Minibinder variants against PqqD

The target was coenzyme PQQ synthesis protein D (PqqD) from Bacillota.

Target sequence: MKLKNGIVTNSIDGESFAIATGEASKSFNGLIKNNPTAAYIFELLKTEQTEESIVKAMMDKYEVDEATVKADVNELLNLLKSKNLIEE

Starting binder sequence: SFLAEVFIYDPNAPEEERRRDSRRFLNALLDVIRRERARLRRRPDRGLRELVRIIDDAARGTVRDNPALLPVYLASQ

All structures and changes in binding were predicted by computer, not measured in the lab.

Round 1. Glu5Tyr replaced an acidic residue in the binder's strand with an aromatic one. The starting design had no reliable placement on the target, so its contacts were unknown. All told, the variant was predicted to bind no differently. It also lacked a reliable placement, and the starting design remained the parent sequence.

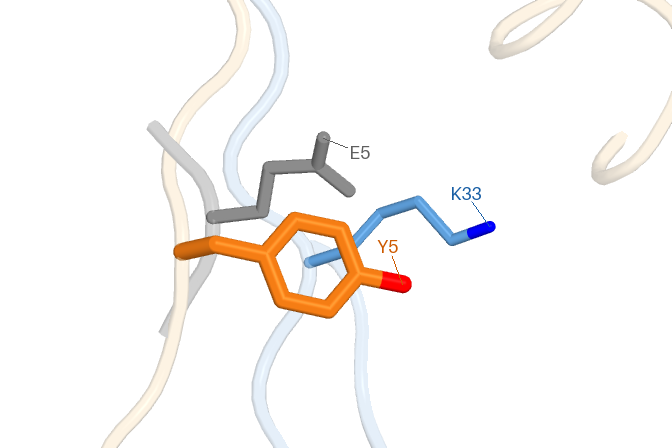
Glu5Tyr near target Lys33, with the old side chain in gray, the new one in orange and the target in blue. Only one of the repeated predictions is pictured each time, with dashes for its possible hydrogen bonds; the text goes by what most predictions agree on, which may be fewer bonds.

Round 2. Asp31Lys reversed a charge in the binder's first helix, where the aspartate had no known partner. Swapped into the parent sequence, the mutation did not alter predicted binding. The docking stayed uncertain, and the lysine was not kept.

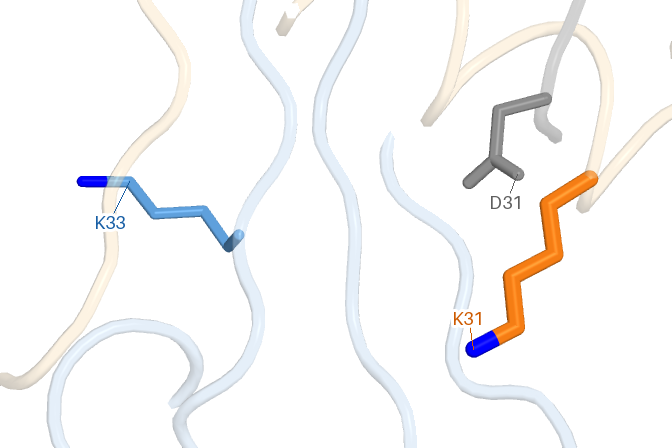
Asp31Lys, shown with target Lys33.

Round 3. Arg39Lys exchanged one positive side chain for another in the first helix, again with no established contacts beforehand. The modelled mutant looked like a wash. Lys39 found no consistent partner on the target and was set aside.

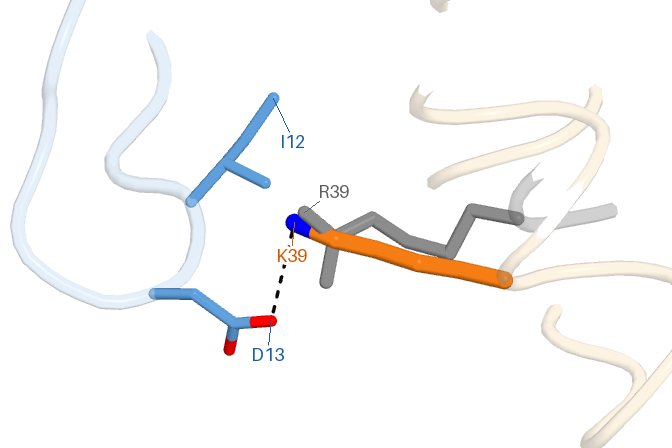
Arg39Lys, shown with target Ile12 and Asp13.

Round 4. Leu3Pro/Phe25Leu altered the binder's N-terminal loop and first helix, at residues whose contacts were undefined. With this pair, the binder was predicted to bind about as well as before. Pro3 grazed target Asn35 and Leu25 rested against target Gly30, but these contacts brought no clear benefit, and neither mutation was retained.

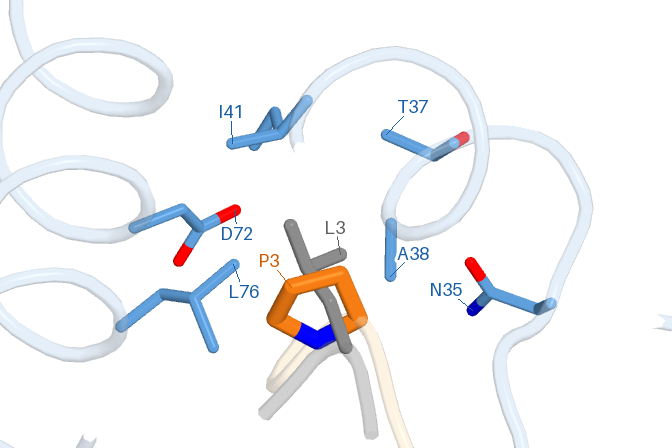
Leu3Pro, shown with target Asn35, Thr37, Ala38, Ile41, Asp72 and Leu76.

Round 5. Phe25Thr/Arg39Met removed an aromatic ring and a charge from the first helix, neither with known partners. The variant was expected to leave the binder just as able to bind the target. Its position remained unresolved, and the parent sequence stood.

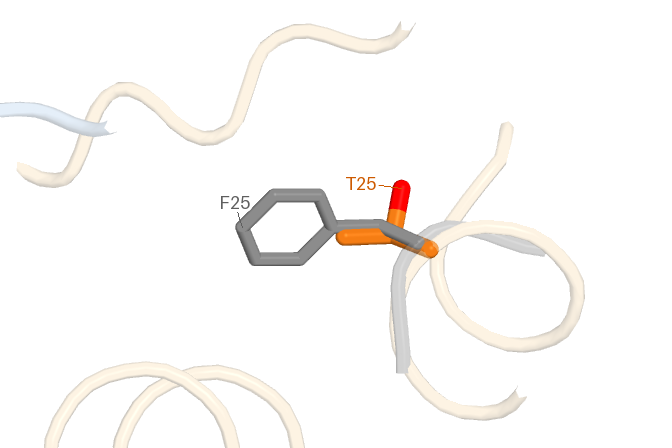
Phe25Thr, with the old binder laid onto the new pose and no target residue near enough to draw.

Round 6. Phe2Ile/Leu51Gln kept binder loop position 2 hydrophobic and made a site in the second helix polar. Neither old residue had assignable contacts. The modelled interface was plausibly as stable as before. No dependable arrangement emerged, and the pair was dropped.

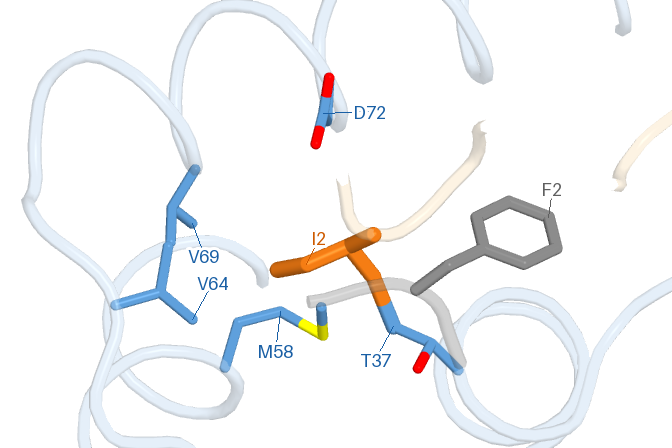
Phe2Ile, with the old binder laid onto the new pose, beside target Thr37, Met58, Val64, Val69 and Asp72.

Round 7. Asp10Asn neutralized a residue in the binder's strand whose partners were unknown. All told, computed binding was no different. The complex was still too uncertain to interpret, and Asp10 stayed.

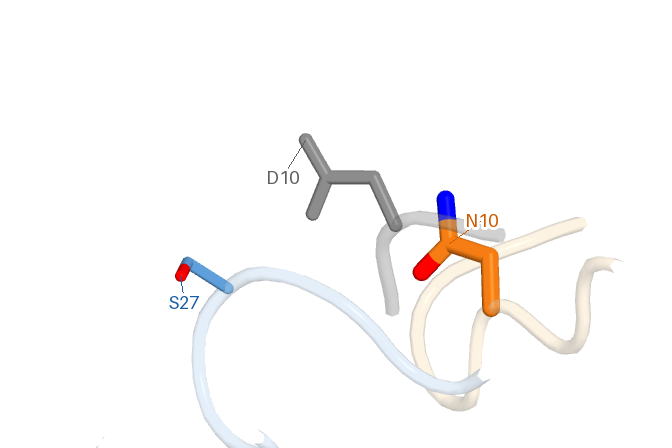
Asp10Asn, shown with target Ser27.

Round 8. Ser1Gly/Pro11Lys put more flexible residues at two binder loop positions without defined contacts, also adding a positive charge. Introduced into the parent sequence, the pair left predicted binding about the same. The docking remained unsettled, and neither mutation was kept.

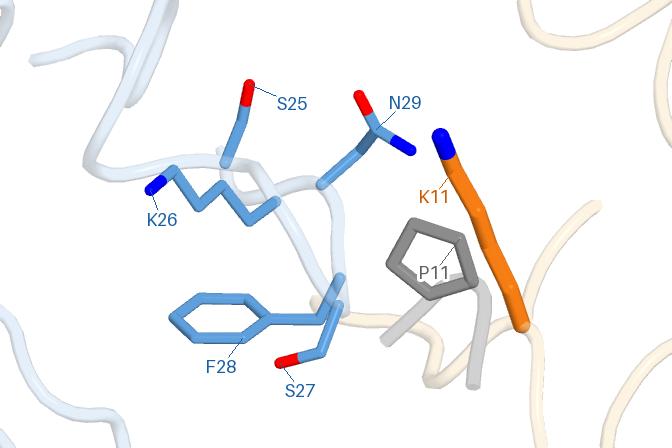
Pro11Lys, shown with target Ser25, Lys26, Ser27, Phe28 and Asn29.

Round 9. Phe2Pro replaced a large aromatic residue in the binder's N-terminal loop, whose contacts were unknown, with a compact one. In the prediction, this mutant looked like an improvement, and it became the parent sequence. The binder now had a defined placement, although Pro2 only brushed target Asn35. So light a contact did not explain the gain; possibly a bulky hydrophobic side chain here had hindered docking of the loop.

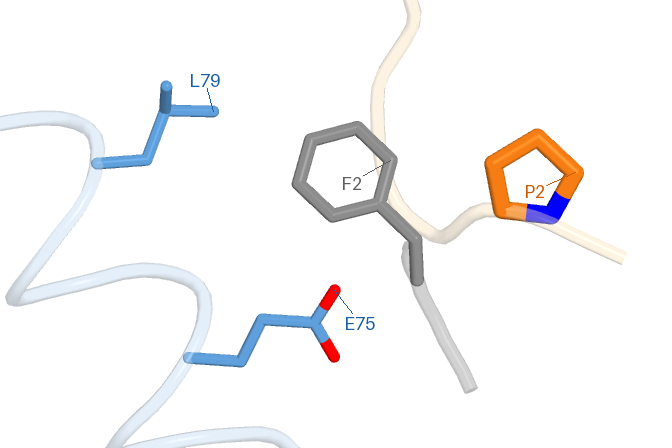
Phe2Pro, shown with target Glu75 and Leu79.

Round 10. Leu51Val/Ile54Val shortened two side chains in the binder's second helix. Leu51 had lain against target Val8, Asn10 and Phe17, while Ile54 had just reached target Thr21. As for this pair, the binder ended up with much the same predicted affinity. Val51 kept Val8 and Phe17 but lost Asn10, and Val54 skimmed target Ile19 and Thr21. The remaining hydrophobic contact apparently sufficed, but the pair was not adopted.

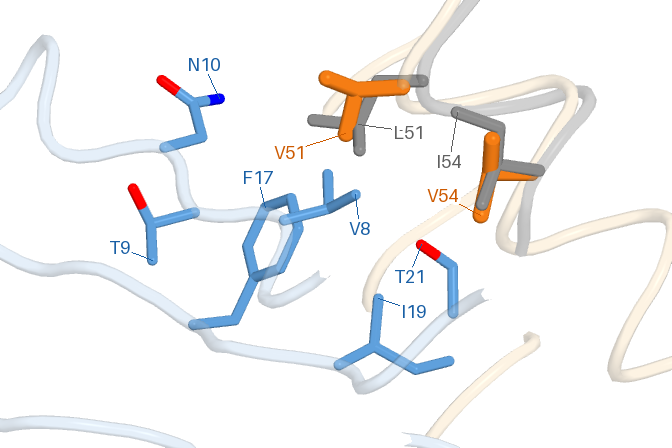
Leu51Val/Ile54Val, shown with target Val8, Thr9, Asn10, Phe17, Ile19 and Thr21.

Round 11. Leu3Met changed a binder loop residue that had made a backbone-to-backbone hydrogen bond with target Asn35 and leaned on target Thr37 and Asp72. The variant was expected to be just as able to bind. Met3 preserved those interactions and added packing against target Asn35, Ala38 and Leu76. Leucine probably filled this site adequately already, and it was retained.

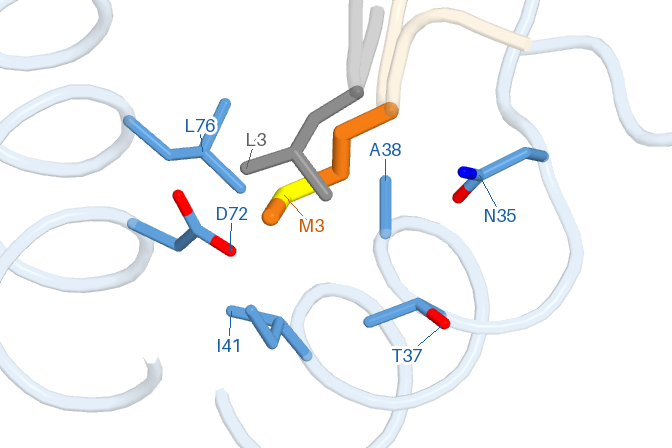
Leu3Met, shown with target Asn35, Thr37, Ala38, Ile41, Asp72 and Leu76.

Round 12. Ile8Ser put a small polar residue in the binder's strand, where isoleucine had contacted target Phe28 and Lys83. The interface afterward was predicted to be far more stable, and the mutation joined the parent sequence. Ser8 still touched Phe28 but no longer Lys83. Binder Leu3 gained target Ala38 and Glu75, while binder Val6 traded target Ile32 for Phe28. Removing a branched hydrophobic group from beside the lysine may have let the strand and loop settle more comfortably.

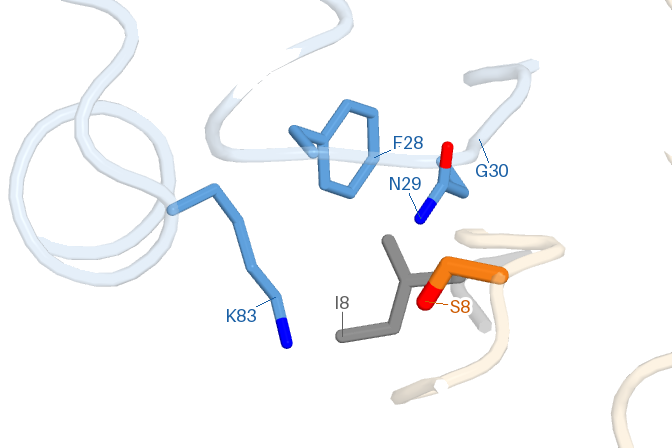
Ile8Ser, shown with target Phe28, Asn29, Gly30 and Lys83.

Round 13. Val6Trp enlarged a binder strand residue that had sat against target Phe28 and Leu79. All told, the variant was predicted to bind more weakly, and it was rejected. Trp6 kept both partners and also reached target Ile32, Leu80, Lys83 and Leu85, while binder Leu3 lost target Ala38. The bulky indole may have disturbed the seating of the strand and loop: touching more of the target did not mean fitting it better.

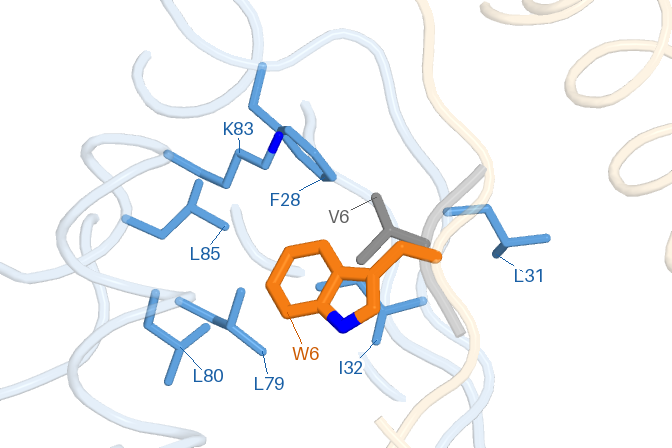
Val6Trp, shown with target Phe28, Leu31, Ile32, Leu79, Leu80, Lys83 and Leu85.

Round 14. Pro2Arg placed a long, positive side chain in the binder's loop, where the proline backbone had hydrogen-bonded to target Asn35. Swapped into the parent sequence, it did not alter computed binding, so Pro2 stayed. Arg2 kept that bond and formed a salt bridge with target Asp72. Binder Ser1 gained a hydrogen bond to target Glu75 and binder Ile54 met target Thr21, but Leu3 lost target Ala38. The cost of desolvating and ordering arginine may have offset the gains. Proline's rigidity did not seem essential.

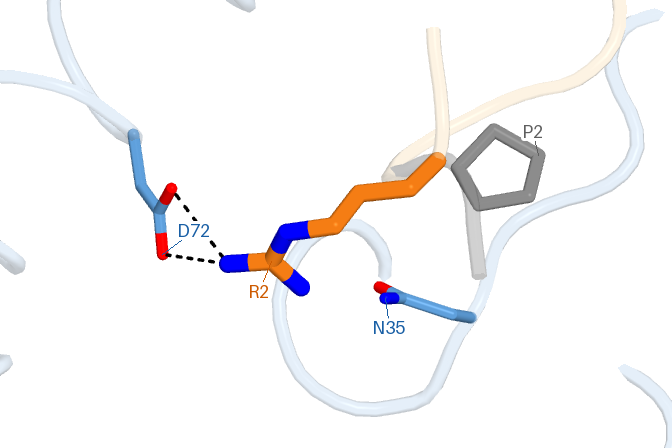
Pro2Arg, shown with target Asn35 and Asp72.

Round 15. Leu3Ala shortened a binder loop side chain to a methyl group. Leucine had nestled against target Thr37, Ala38, Asp72 and Glu75, with its backbone bonded to that of Asn35. The modelled mutant looked like a large step backward and was discarded. Ala3 held the hydrogen bond but lost all of that packing. Together with the tolerance for methionine, this suggested that a sizeable nonpolar side chain anchored the loop against the target's helices.

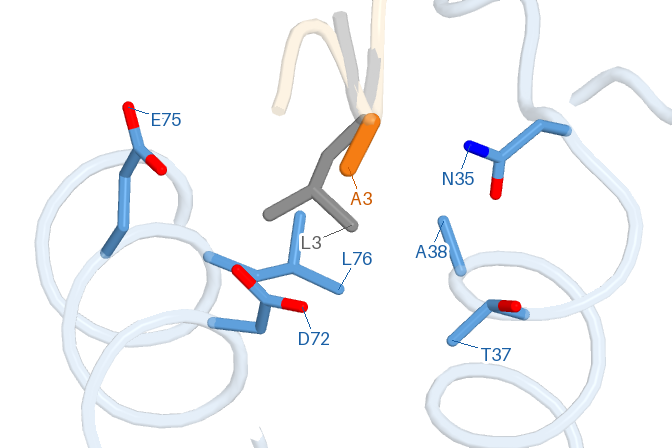
Leu3Ala, shown with target Asn35, Thr37, Ala38, Asp72, Glu75 and Leu76.

Round 16. Glu36Ile/Leu51Phe changed the binder's first and second helices. Glu36 had made only glancing contact with target Ile12, and Leu51 had rested on target Asn10 and Phe17. With this pair, the binder ended up with better predicted binding, and both mutations were carried forward. Ile36 packed against Ile12, and Phe51 spread across target Val8, Thr9, Asn10, Phe17 and Ile19. Binder Phe7 shifted from target Lys33 to Leu31, binder Phe25 and Arg35 gained target Ile19 and Ile12 respectively, and binder Ile55 lost Phe17. Fuller coverage of the nonpolar surface of the target's strands was the likely reason, although neither mutation could be credited alone.

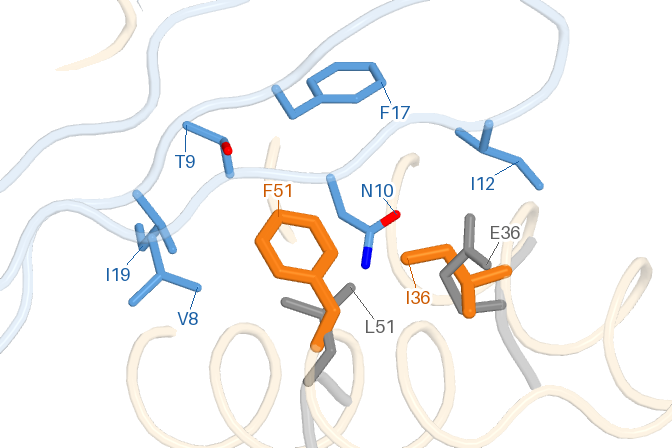
Glu36Ile/Leu51Phe, shown with target Val8, Thr9, Asn10, Ile12, Phe17 and Ile19.

Round 17. Ile55Leu moved the branch point of a side chain in the second helix that had contacted target Ile19. The variant was expected to leave the binder equally able to bind. Leu55 still met Ile19, as binder Ile54 now did, while binder Phe7 lost its packing against target Leu31. The two isomers seemed interchangeable here, and Ile55 was kept.

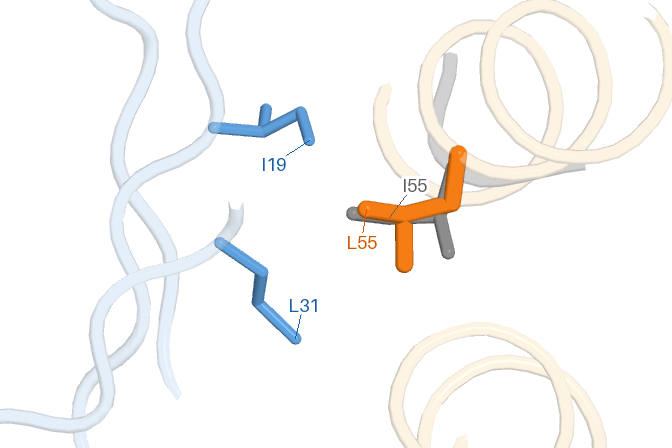
Ile55Leu, shown with target Ile19 and Leu31.

The best design came from round 16 and carried Phe2Pro/Ile8Ser/Glu36Ile/Leu51Phe. It had a confidently modelled interface and was predicted to bind far better than the starting design.

Final binder sequence: SPLAEVFSYDPNAPEEERRRDSRRFLNALLDVIRRIRARLRRRPDRGLREFVRIIDDAARGTVRDNPALLPVYLASQ

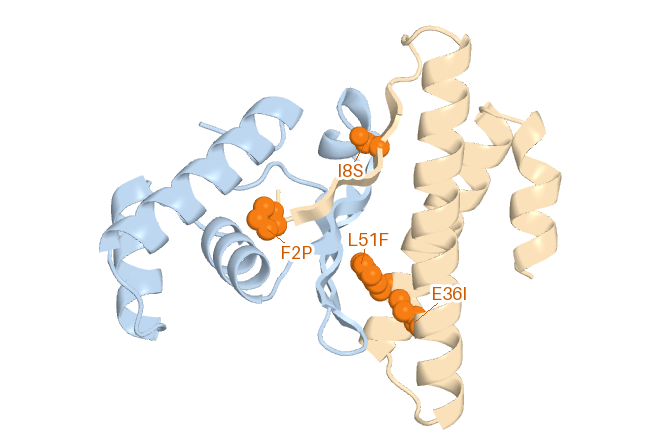
The whole final complex, with the target in pale blue, the binder in pale orange and side chains differing from the start as orange spheres.

The predictions favored a binder that paired its backbone with the target's, through hydrogen bonds from binder Leu3, Glu5, Phe7 and Tyr9 to target Asn35, Lys33, Leu31 and Asn29, respectively. Along this stretch of the binder, they favored proline or arginine at position 2, leucine or methionine at 3, a compact valine at 6 and a small serine at 8.

They also favored nonpolar cover for the target's strands. Binder Ile36 and Phe51, tested together, lay on target Ile12 and the patch around Val8, Phe17 and Ile19. Binder Phe25, Leu29, Val32, Ile54 and Ile55 extended the hydrophobic face, and Arg35 formed salt bridges with target Asp13 and Glu15. The binder residues to avoid, by these predictions, were phenylalanine at position 2, tryptophan at 6 and, above all, alanine at 3 and isoleucine at 8.